Mutations in a nanobody designed against polyketide cyclase

The target is a polyketide cyclase from Phytohabitans, possibly a single domain: MFGIPAAVPGNRARTGYDTGMEISDRYGFHAPSEVVFNNLTDPDRVYRWLPFGVRMQWRGPDRVRFVSPIGSTECQVDRVVEEKRMTVRTLKPPYVEGTARVEDDPAGGSRVHVAVNAEGVNLDPENVRTVLDETMHHLCGDVDDNFNTS

The starting nanobody, numbered sequentially rather than by an antibody scheme, is: QVQLVESGGGLAKPGGSLRLSCVATGTINNLFISGWYRQAPGKDRELVAEILFFGDTNYADSVKGRFTISRDDAKNAVYLQMSDLKSEDTAVYYCNIGRYRSLFFGGDTENYWGQGTRVTVSS

Structure prediction before any mutation:
């Protein structure tokens, strides 16, 4: 299995028959990993950091529907609390999977490792990375608000 | 840059069928809204059908139940199956593909248009 190192830029736009995309990145947080993971997975806080124009509707314990300007889709949500990892994947084409894993940073605070994988879709990795960066920036703000004001 | 090539137009009798095809080439990622518009002489261009990134479809009331939009992502193609054609369907049909500059954060779309393919429905 070939891994792409963290912080390496994802794939650029591809010619017509290439329907796959994979990116990963990491993001630093001031709060401990447990706090970040709790914010990341808290259904009552997700609306605070979701991308603009995206709404979320829970359809069951592990099932969520995202509604956005580019359409709506249902996803499976899997959480592994002991690993501080959450995976969200679409149930129908186009297949997109996002994974976030949180760990303590030896230098203080924590890090969130994010990977996005898609098959059978024509997505620009740079556009996806921009959305990811903005989403993680908002999550960082929500975590700081929660961590520092309570 | 995106180039769209439409095909499949032509002459049909009332009640007949045609299938329009639109194939995209060039920088084709982030093409999130695919649609067909039409323009009859002396009228404004109007939406006929669209299909969003996640497969949601929308149709003009005048074509619901008669037209079906579909997409083949492997071929970067969008199709309009036209059935039970009527004389008022006569128009030039244009493929439109929009690209959001940001996937989930509001903003302008870039719109790309095909050259148009003529559909004529007459007895």
């Amino acid at each position: 299995m070939f891994g792409i190192p963290a912080a390496v830029p994802g794939n650029r736009a591809r010619t017509g028959y290439d329907t796959g995309m994979e990116i990963s990145d990491r993001y630093g947080f001031h709060a401990p990993s447990e706090v970040v993971f709790n914010n990341l997975t808290d259904p009552d806080r997700v609306y605070r950091w979701l991308p603009f124009g995206v709404r979320m509707q829970w359809r069951g314990p592990d099932r969520v529907r995202f509604v956005s300007p580019i359409g709506s889709t249902e996803c499976q949500v899997d959480r592994v609390v002991e690993e501080k990892r959450m995976t969200v994947r679409t149930l129908k084409p186009p297949y997109v999977e996002g994974t976030a894993r949180v760990e303590d940073d030896p230098a203080g605070g924590s890090r969130v490792h994010v990977a996005v994988n898609a098959e059978g879709v024509n997505l620009d990795p740079e556009n996806v990375r921009t959305v990811l960066d903005e989403t993680m920036h908002h999550l960082c703000g929500d975590v700081d608000d929660n961590f520092n004001t309570s | 840059q995106v180039q769209l090539v439409e095909s499949g137009g032509g002459l049909a009798k009332p009640g007949g069928s045609l299938r329009l095809s639109c194939v995209a080439t060039g920088t084709i990622n982030n093409l999130f809204i695919s649609g067909w518009y039409r323009q009859a002489p002396g009228k404004d261009r109007e939406l006929v059908a669209e299909i969003l990134f996640f497969g949601d479809t929308n149709y003009a009331d005048s074509v619901k139940g008669r037209f079906t939009i579909s997409r083949d992502d492997a071929k970067n193609a969008v199709y309009l199956q036209m059935s039970d054609l009527k004389s008022e369907d006569t128009a030039v049909y244009y493929c439109n593909i929009g690209r959001y500059r940001s996937l989930f954060f509001g903003g302008d779309t870039e719109n790309y248009w095909g050259q148009g393919t003529r559909v004529t429905v007459s007895s």

All structures and binding outcomes here are computational predictions, and none comes from an experiment.

The first trial introduces N29K/F54D into the starting binder, which is the initial reference. N29 in CDR1 rests on target D124, while F54 in CDR2 covers target I70 through T73 and P94 and shares a backbone hydrogen bond with I70. The resulting binder is predicted to be looser than the reference. No reliable pose emerges, but a charged aspartate is plausibly a poor substitute for a ring lying against isoleucine and proline.

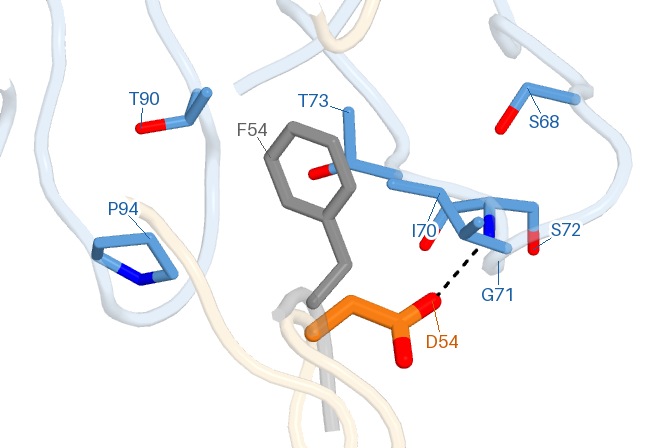
F54D is shown with the old side chain gray, the new one orange, and target residues, including I70 and P94, blue. In every panel, a dashed line is a polar contact in that particular model; some don't hold up in repeat predictions, and the text doesn't count them.

The second trial makes F32Y/F54Y, adding a hydroxyl both to F54 and to F32, which lies against target I70 and L123. The variant's affinity is estimated to be lower than that of the reference. Its placement is uncertain, though either hydroxyl could be costly to bury among nonpolar side chains.

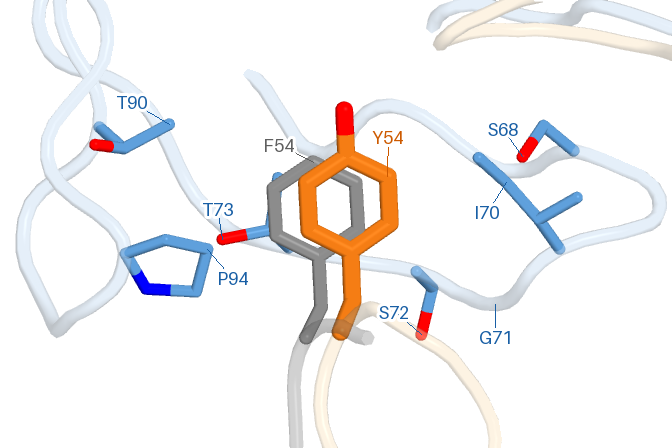
F54Y is shown beside target I70, S72, T73 and P94.

The third trial is F53M/D56F. Binder F53 contacts target I70, P94, V121 and L123 and bonds to the I70 backbone, while D56 touches target G71 and hydrogen-bonds to S72. Binding is expected to fall below that of the reference. The new contacts cannot be assigned, but methionine gives up a flat packing surface and a phenylalanine side chain cannot replace the bonds to S72, so either might be responsible.

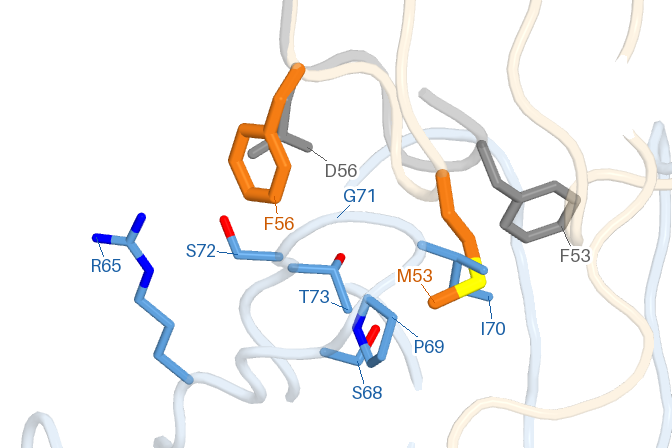
F53M/D56F is overlaid on the reference pose near target I70, G71 and S72.

In the fourth trial, L52W/F105S changes a leucine lying on target I70 and G71 and a CDR3 ring lying on target F52 and E134. The prediction flags this pair as probably looser than the reference. With no dependable structure, crowding by tryptophan and lost packing at serine both remain possible.

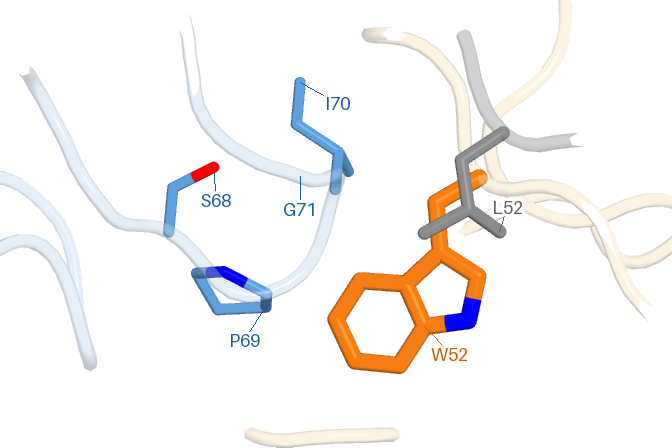
L52W is shown with target S68 through G71.

The fifth trial combines N29K/R101P. Binder N29 sits against target D124, and R101 in CDR3 only grazes target N127. This time the modelled binder is tighter than the reference and replaces it. K29 merely brushes target N122 and D124, P101 still grazes N127, and framework N76 loses its hydrogen bond to N122. These contacts do not explain the gain, though proline may stiffen the loop. The tolerance of K29 points to F54D as the likelier liability in the first trial.

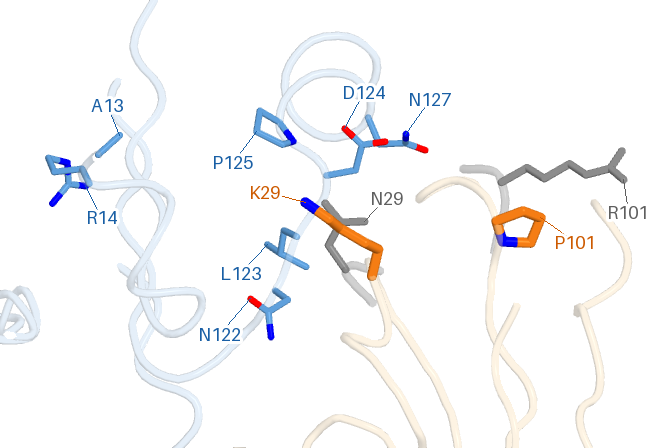
N29K/R101P is shown near target N122, D124 and N127.

The sixth trial adds N30R/D56S to this reference. Binder N30 hydrogen-bonds to the backbone of target N122 and D124 and touches N127, while D56 still bonds to target S72. Estimated affinity is far below that of the reference. No trustworthy pose results; arginine may be too long for its site, or serine too short to keep the aspartate's bonds.

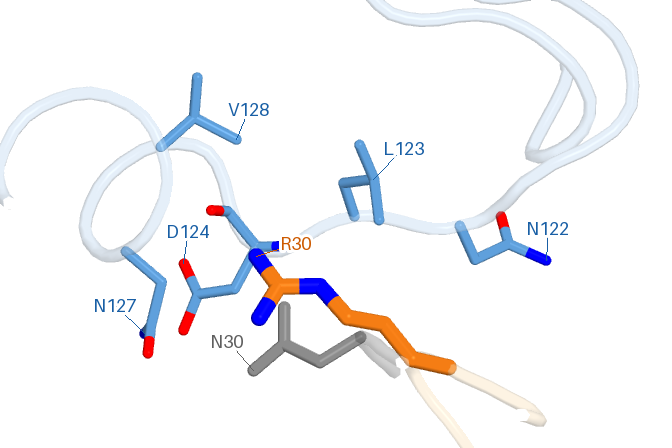
N30R is overlaid on the reference pose near target N122, D124 and N127.

The seventh trial, D56F/L103V, replaces the same aspartate and a CDR3 leucine resting on target N127 and V128. Binding is expected to drop sharply. The complex cannot be placed with confidence, but another loss involving D56 suggests that its polar contacts matter, although the shorter valine may contribute.

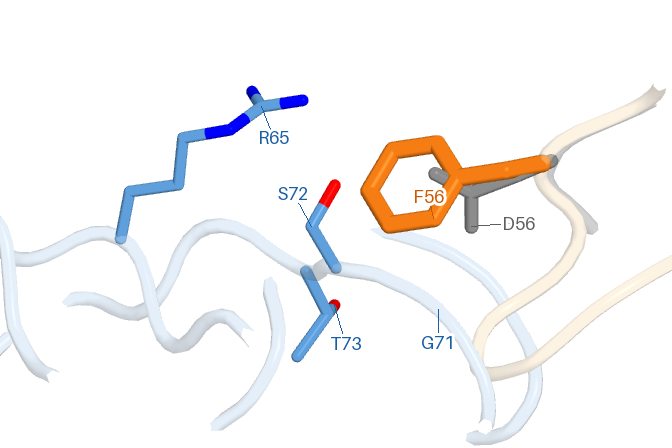
D56F is overlaid on the reference pose near target G71, S72 and T73.

The eighth trial makes T27S/F54S. Binder T27 scarcely reaches target N122, whereas F54 spreads over target I70 through T73 and P94. The prediction marks the variant as probably much looser than the reference. Its contacts are unresolved, but removing a well-packed ring seems a likelier cause than removing a peripheral methyl group.

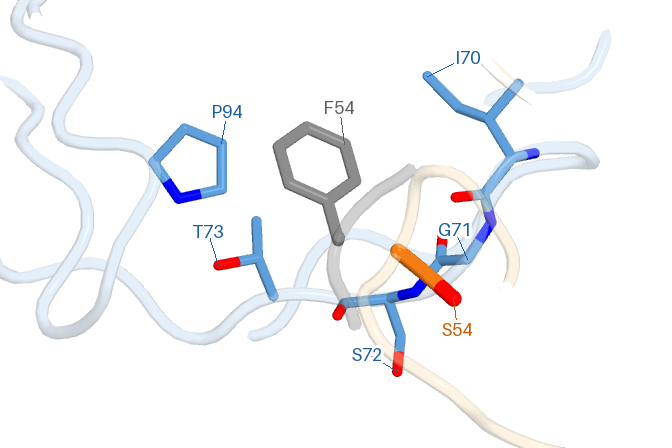
F54S is overlaid on the reference pose near target I70 through T73 and P94.

In the ninth trial, F53W/F54Y alters both CDR2 rings that meet target I70 and P94. The resulting binder is computed to be far looser than the reference and has no reliable pose. Both replacements are aromatic, so this patch appears sensitive to ring size or added polarity.

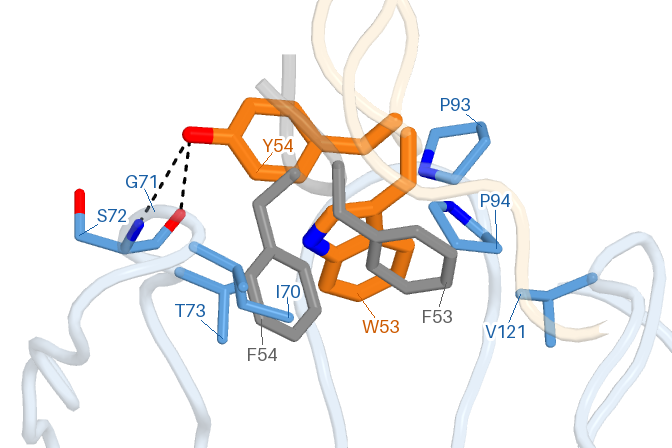
F53W/F54Y is shown with target I70, P94 and V121.

The tenth trial, N30Y/P101T, replaces the asparagine bonded to target N122 and D124 and the proline skimming target N127. Affinity is estimated to be close to that of the reference, which is retained. Y30 only brushes those three residues, and T101 remains marginal at N127. The bonds made by N30 may therefore be dispensable, which shifts suspicion in the sixth trial toward D56S or arginine itself.

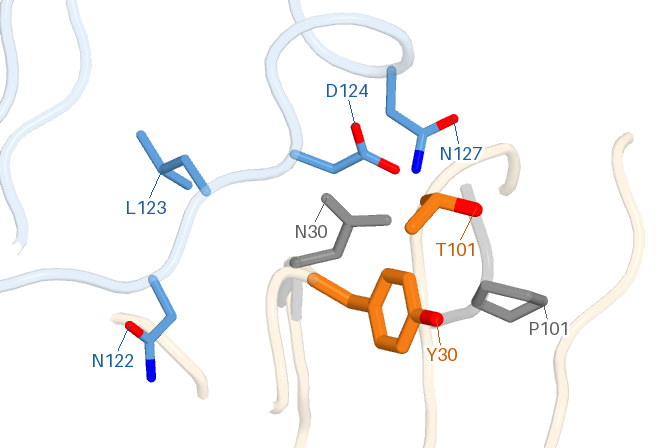
N30Y/P101T is shown beside target N122, D124 and N127.

The eleventh trial is D56F/L103I, again changing the binder's partners for target S72 and for target N127 and V128. The model expects binding to fall steeply. No pose is dependable, but isoleucine preserves the size of leucine, and D56F is now common to three unfavorable variants, making it the stronger suspect.

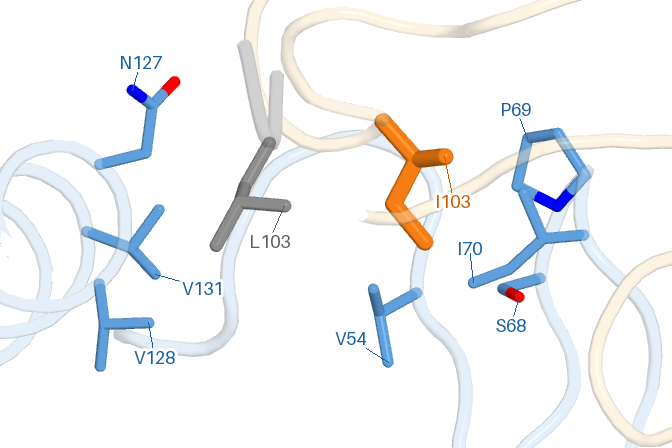
L103I is overlaid on the reference pose near target N127, V128 and V131.

The twelfth trial, T27I/I28W, enlarges two CDR1 residues that just reach target N122. The variant is flagged as probably indistinguishable from the reference in predicted binding and is not kept. I27 makes no lasting contact and W28 still only grazes N122, suggesting that extra bulk at this rim finds little to pack against.

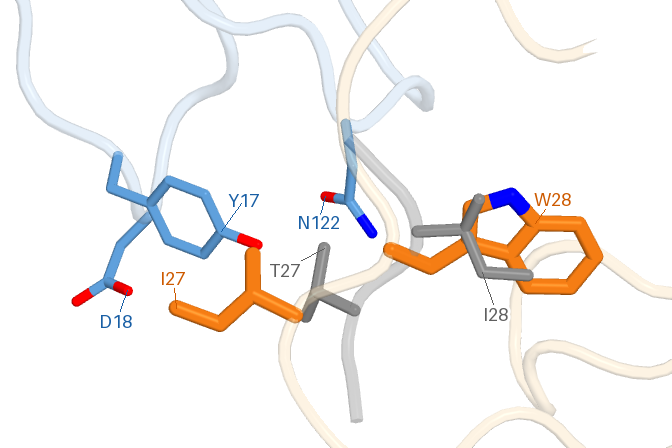
T27I/I28W is shown with target Y17, D18 and N122.

The thirteenth trial introduces L31I/S102R. Binder L31 lies on target I70 and L123, and S102 lightly touches target N127. The resulting binder is predicted to be tighter and becomes the reference. I31 now only skims target N122, and R102 skims N127. Elsewhere, binder K29 gains packing on target L123, F54 reaches target F66, and N76 recovers its bond to N122, while L52 leaves target I70 and G71 and F53 loses its backbone bond to I70. The gain may reflect a resettling of the interface, and neither mutation can be credited alone.

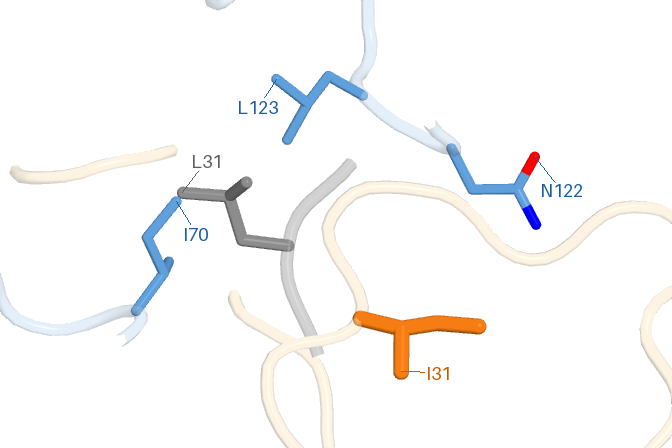
L31I is shown with target I70, N122 and L123.

The fourteenth trial makes G106P/N111D at two CDR3 positions without stable target contacts. Affinity is estimated to exceed that of the reference, and both mutations are carried forward. P106 settles on target F52, while D111 remains unengaged. Binder I28 gains a backbone hydrogen bond to target N122, and F105 loses its packing on target T130 and E134. Proline suits an aromatic face and restricts a flexible backbone, which could explain the gain, although the charge of D111 may also help.

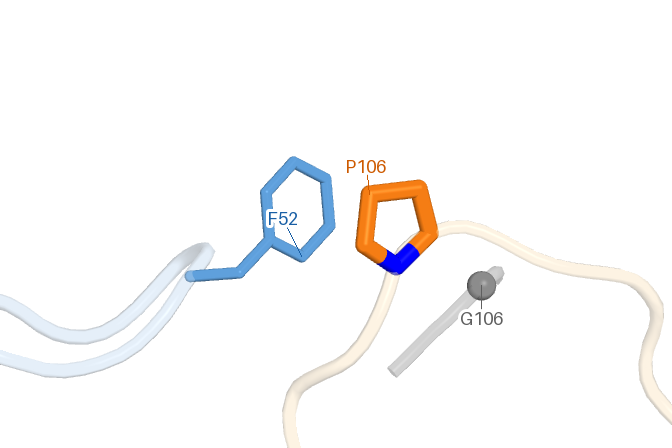
G106P is shown beside target F52.

The fifteenth trial is L52F/F105R. By now binder L52 has no persistent contact, and F105 only grazes target F52. Binding is expected to hold, so the reference stands. The new phenylalanine stays clear of the target, and R105 forms a salt bridge with target E134. Such a bridge may do little more than repay the cost of stripping water from its charges.

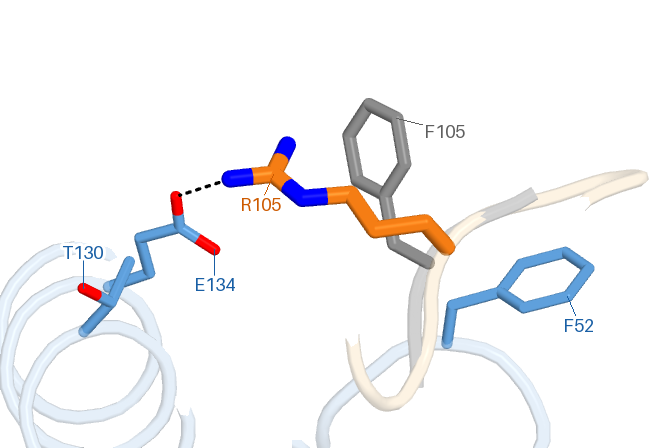
F105R is shown with target F52, T130 and E134.

The sixteenth trial, F105R/G107P, changes the same lightly engaged ring and a glycine with no regular target contact. The prediction flags it as probably looser than the reference. Neither new residue holds a contact. Binder N30 trades a hydrogen bond to target N127 for packing and P101 meets target I70, but Y100 leaves target P69 and F104 leaves target V54. Proline at this position may bend CDR3 unfavorably.

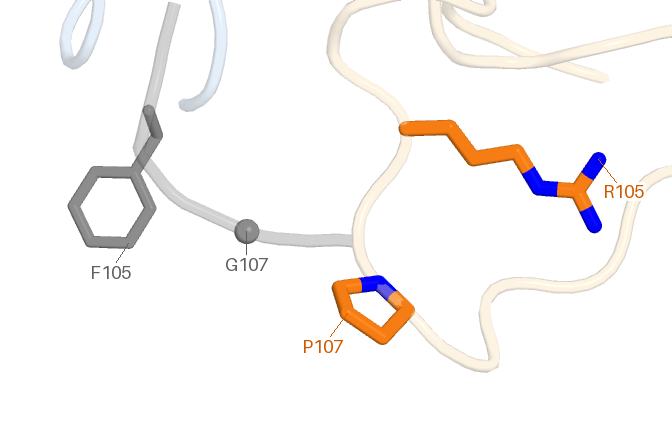
F105R/G107P is shown with the reference overlaid on the new pose and no target residue near enough to draw.

In the seventeenth trial, S34P/F105R alters a CDR1 serine that lacks a steady contact, along with the ring near target F52. The modelled binder is looser than the reference. P34 does not engage the target, and R105 again bridges to E134. Binder P101 and L103 gain contacts with target N127 and V131, respectively, but Y100 and F104 both lose target P69. Since F105R was tolerated in the fifteenth trial, distortion of the backbone by P34 is a reasonable suspicion.

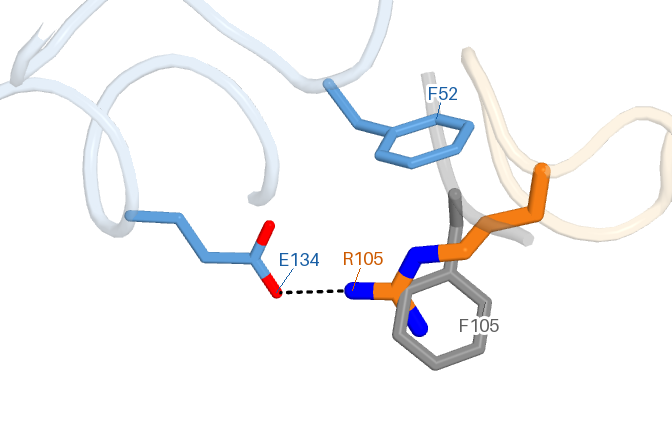
F105R is shown beside target F52 and E134.

The eighteenth trial combines L52F/G107P, at positions that make no consistent contact in the reference. Its estimated affinity is lower, and it is not kept. Binder F52 now rests on target I70 and G71, and P107 remains unengaged. Binder P101 takes over from Y100 on target P69 and I70, and N30 loses its bond to target N127. Both G107P variants pull Y100 off P69, suggesting that the loop benefits from the flexibility of glycine here.

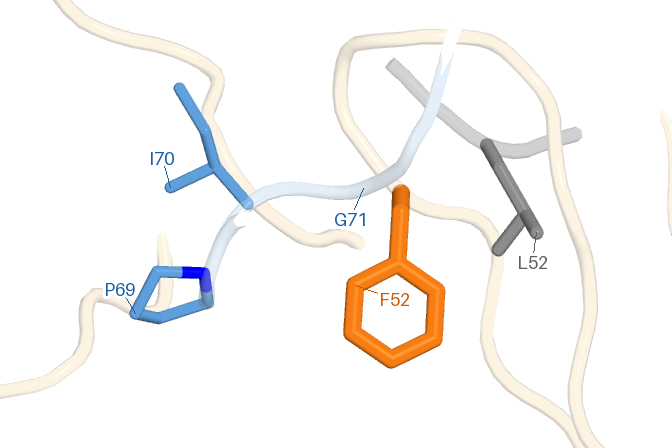
L52F is shown with target P69, I70 and G71.

The best design carries N29K/L31I/R101P/S102R/G106P/N111D and is predicted to bind far better than the start, with moderate confidence in its modelled interface. Its sequence is: QVQLVESGGGLAKPGGSLRLSCVATGTIKNIFISGWYRQAPGKDRELVAEILFFGDTNYADSVKGRFTISRDDAKNAVYLQMSDLKSEDTAVYYCNIGRYPRLFFPGDTEDYWGQGTRVTVSS

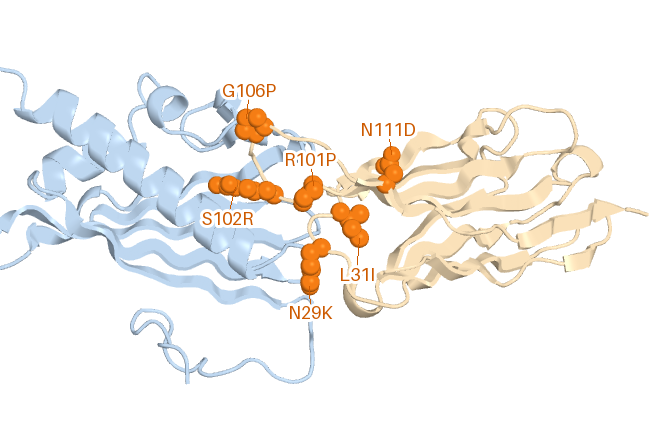
The final complex is shown with the target pale blue, the binder pale orange and the mutated side chains as orange spheres.

The predictions favor a binder that surrounds target I70 with aromatic rings: F32, F53, F54, Y100 and F104. F53 and F54 also cover target P94, Y100 and F104 hold target P69, L103 lies on target L123 and N127, and P106 meets target F52. Polar contacts border this nonpolar core. Binder I28, N30 and N76 hydrogen-bond to target N122, with K29 packed alongside, and in the final model D56 and R102 form salt bridges with target K92 and E134, respectively.

Because all mutations come in pairs, preferences at single positions are inferences. With that caution, the predictions favor phenylalanine at binder positions 32, 53 and 54, aspartate at 56, leucine at 103, proline at 106 and glycine at 107, while positions 27, 28, 30 and 101 tolerate some change. They disfavor shrinking, enlarging or adding polarity to the CDR2 rings, placing a hydrophobic residue at 56, and introducing proline at 34 or 107. An extra salt bridge from position 105 brings no evident gain in predicted binding.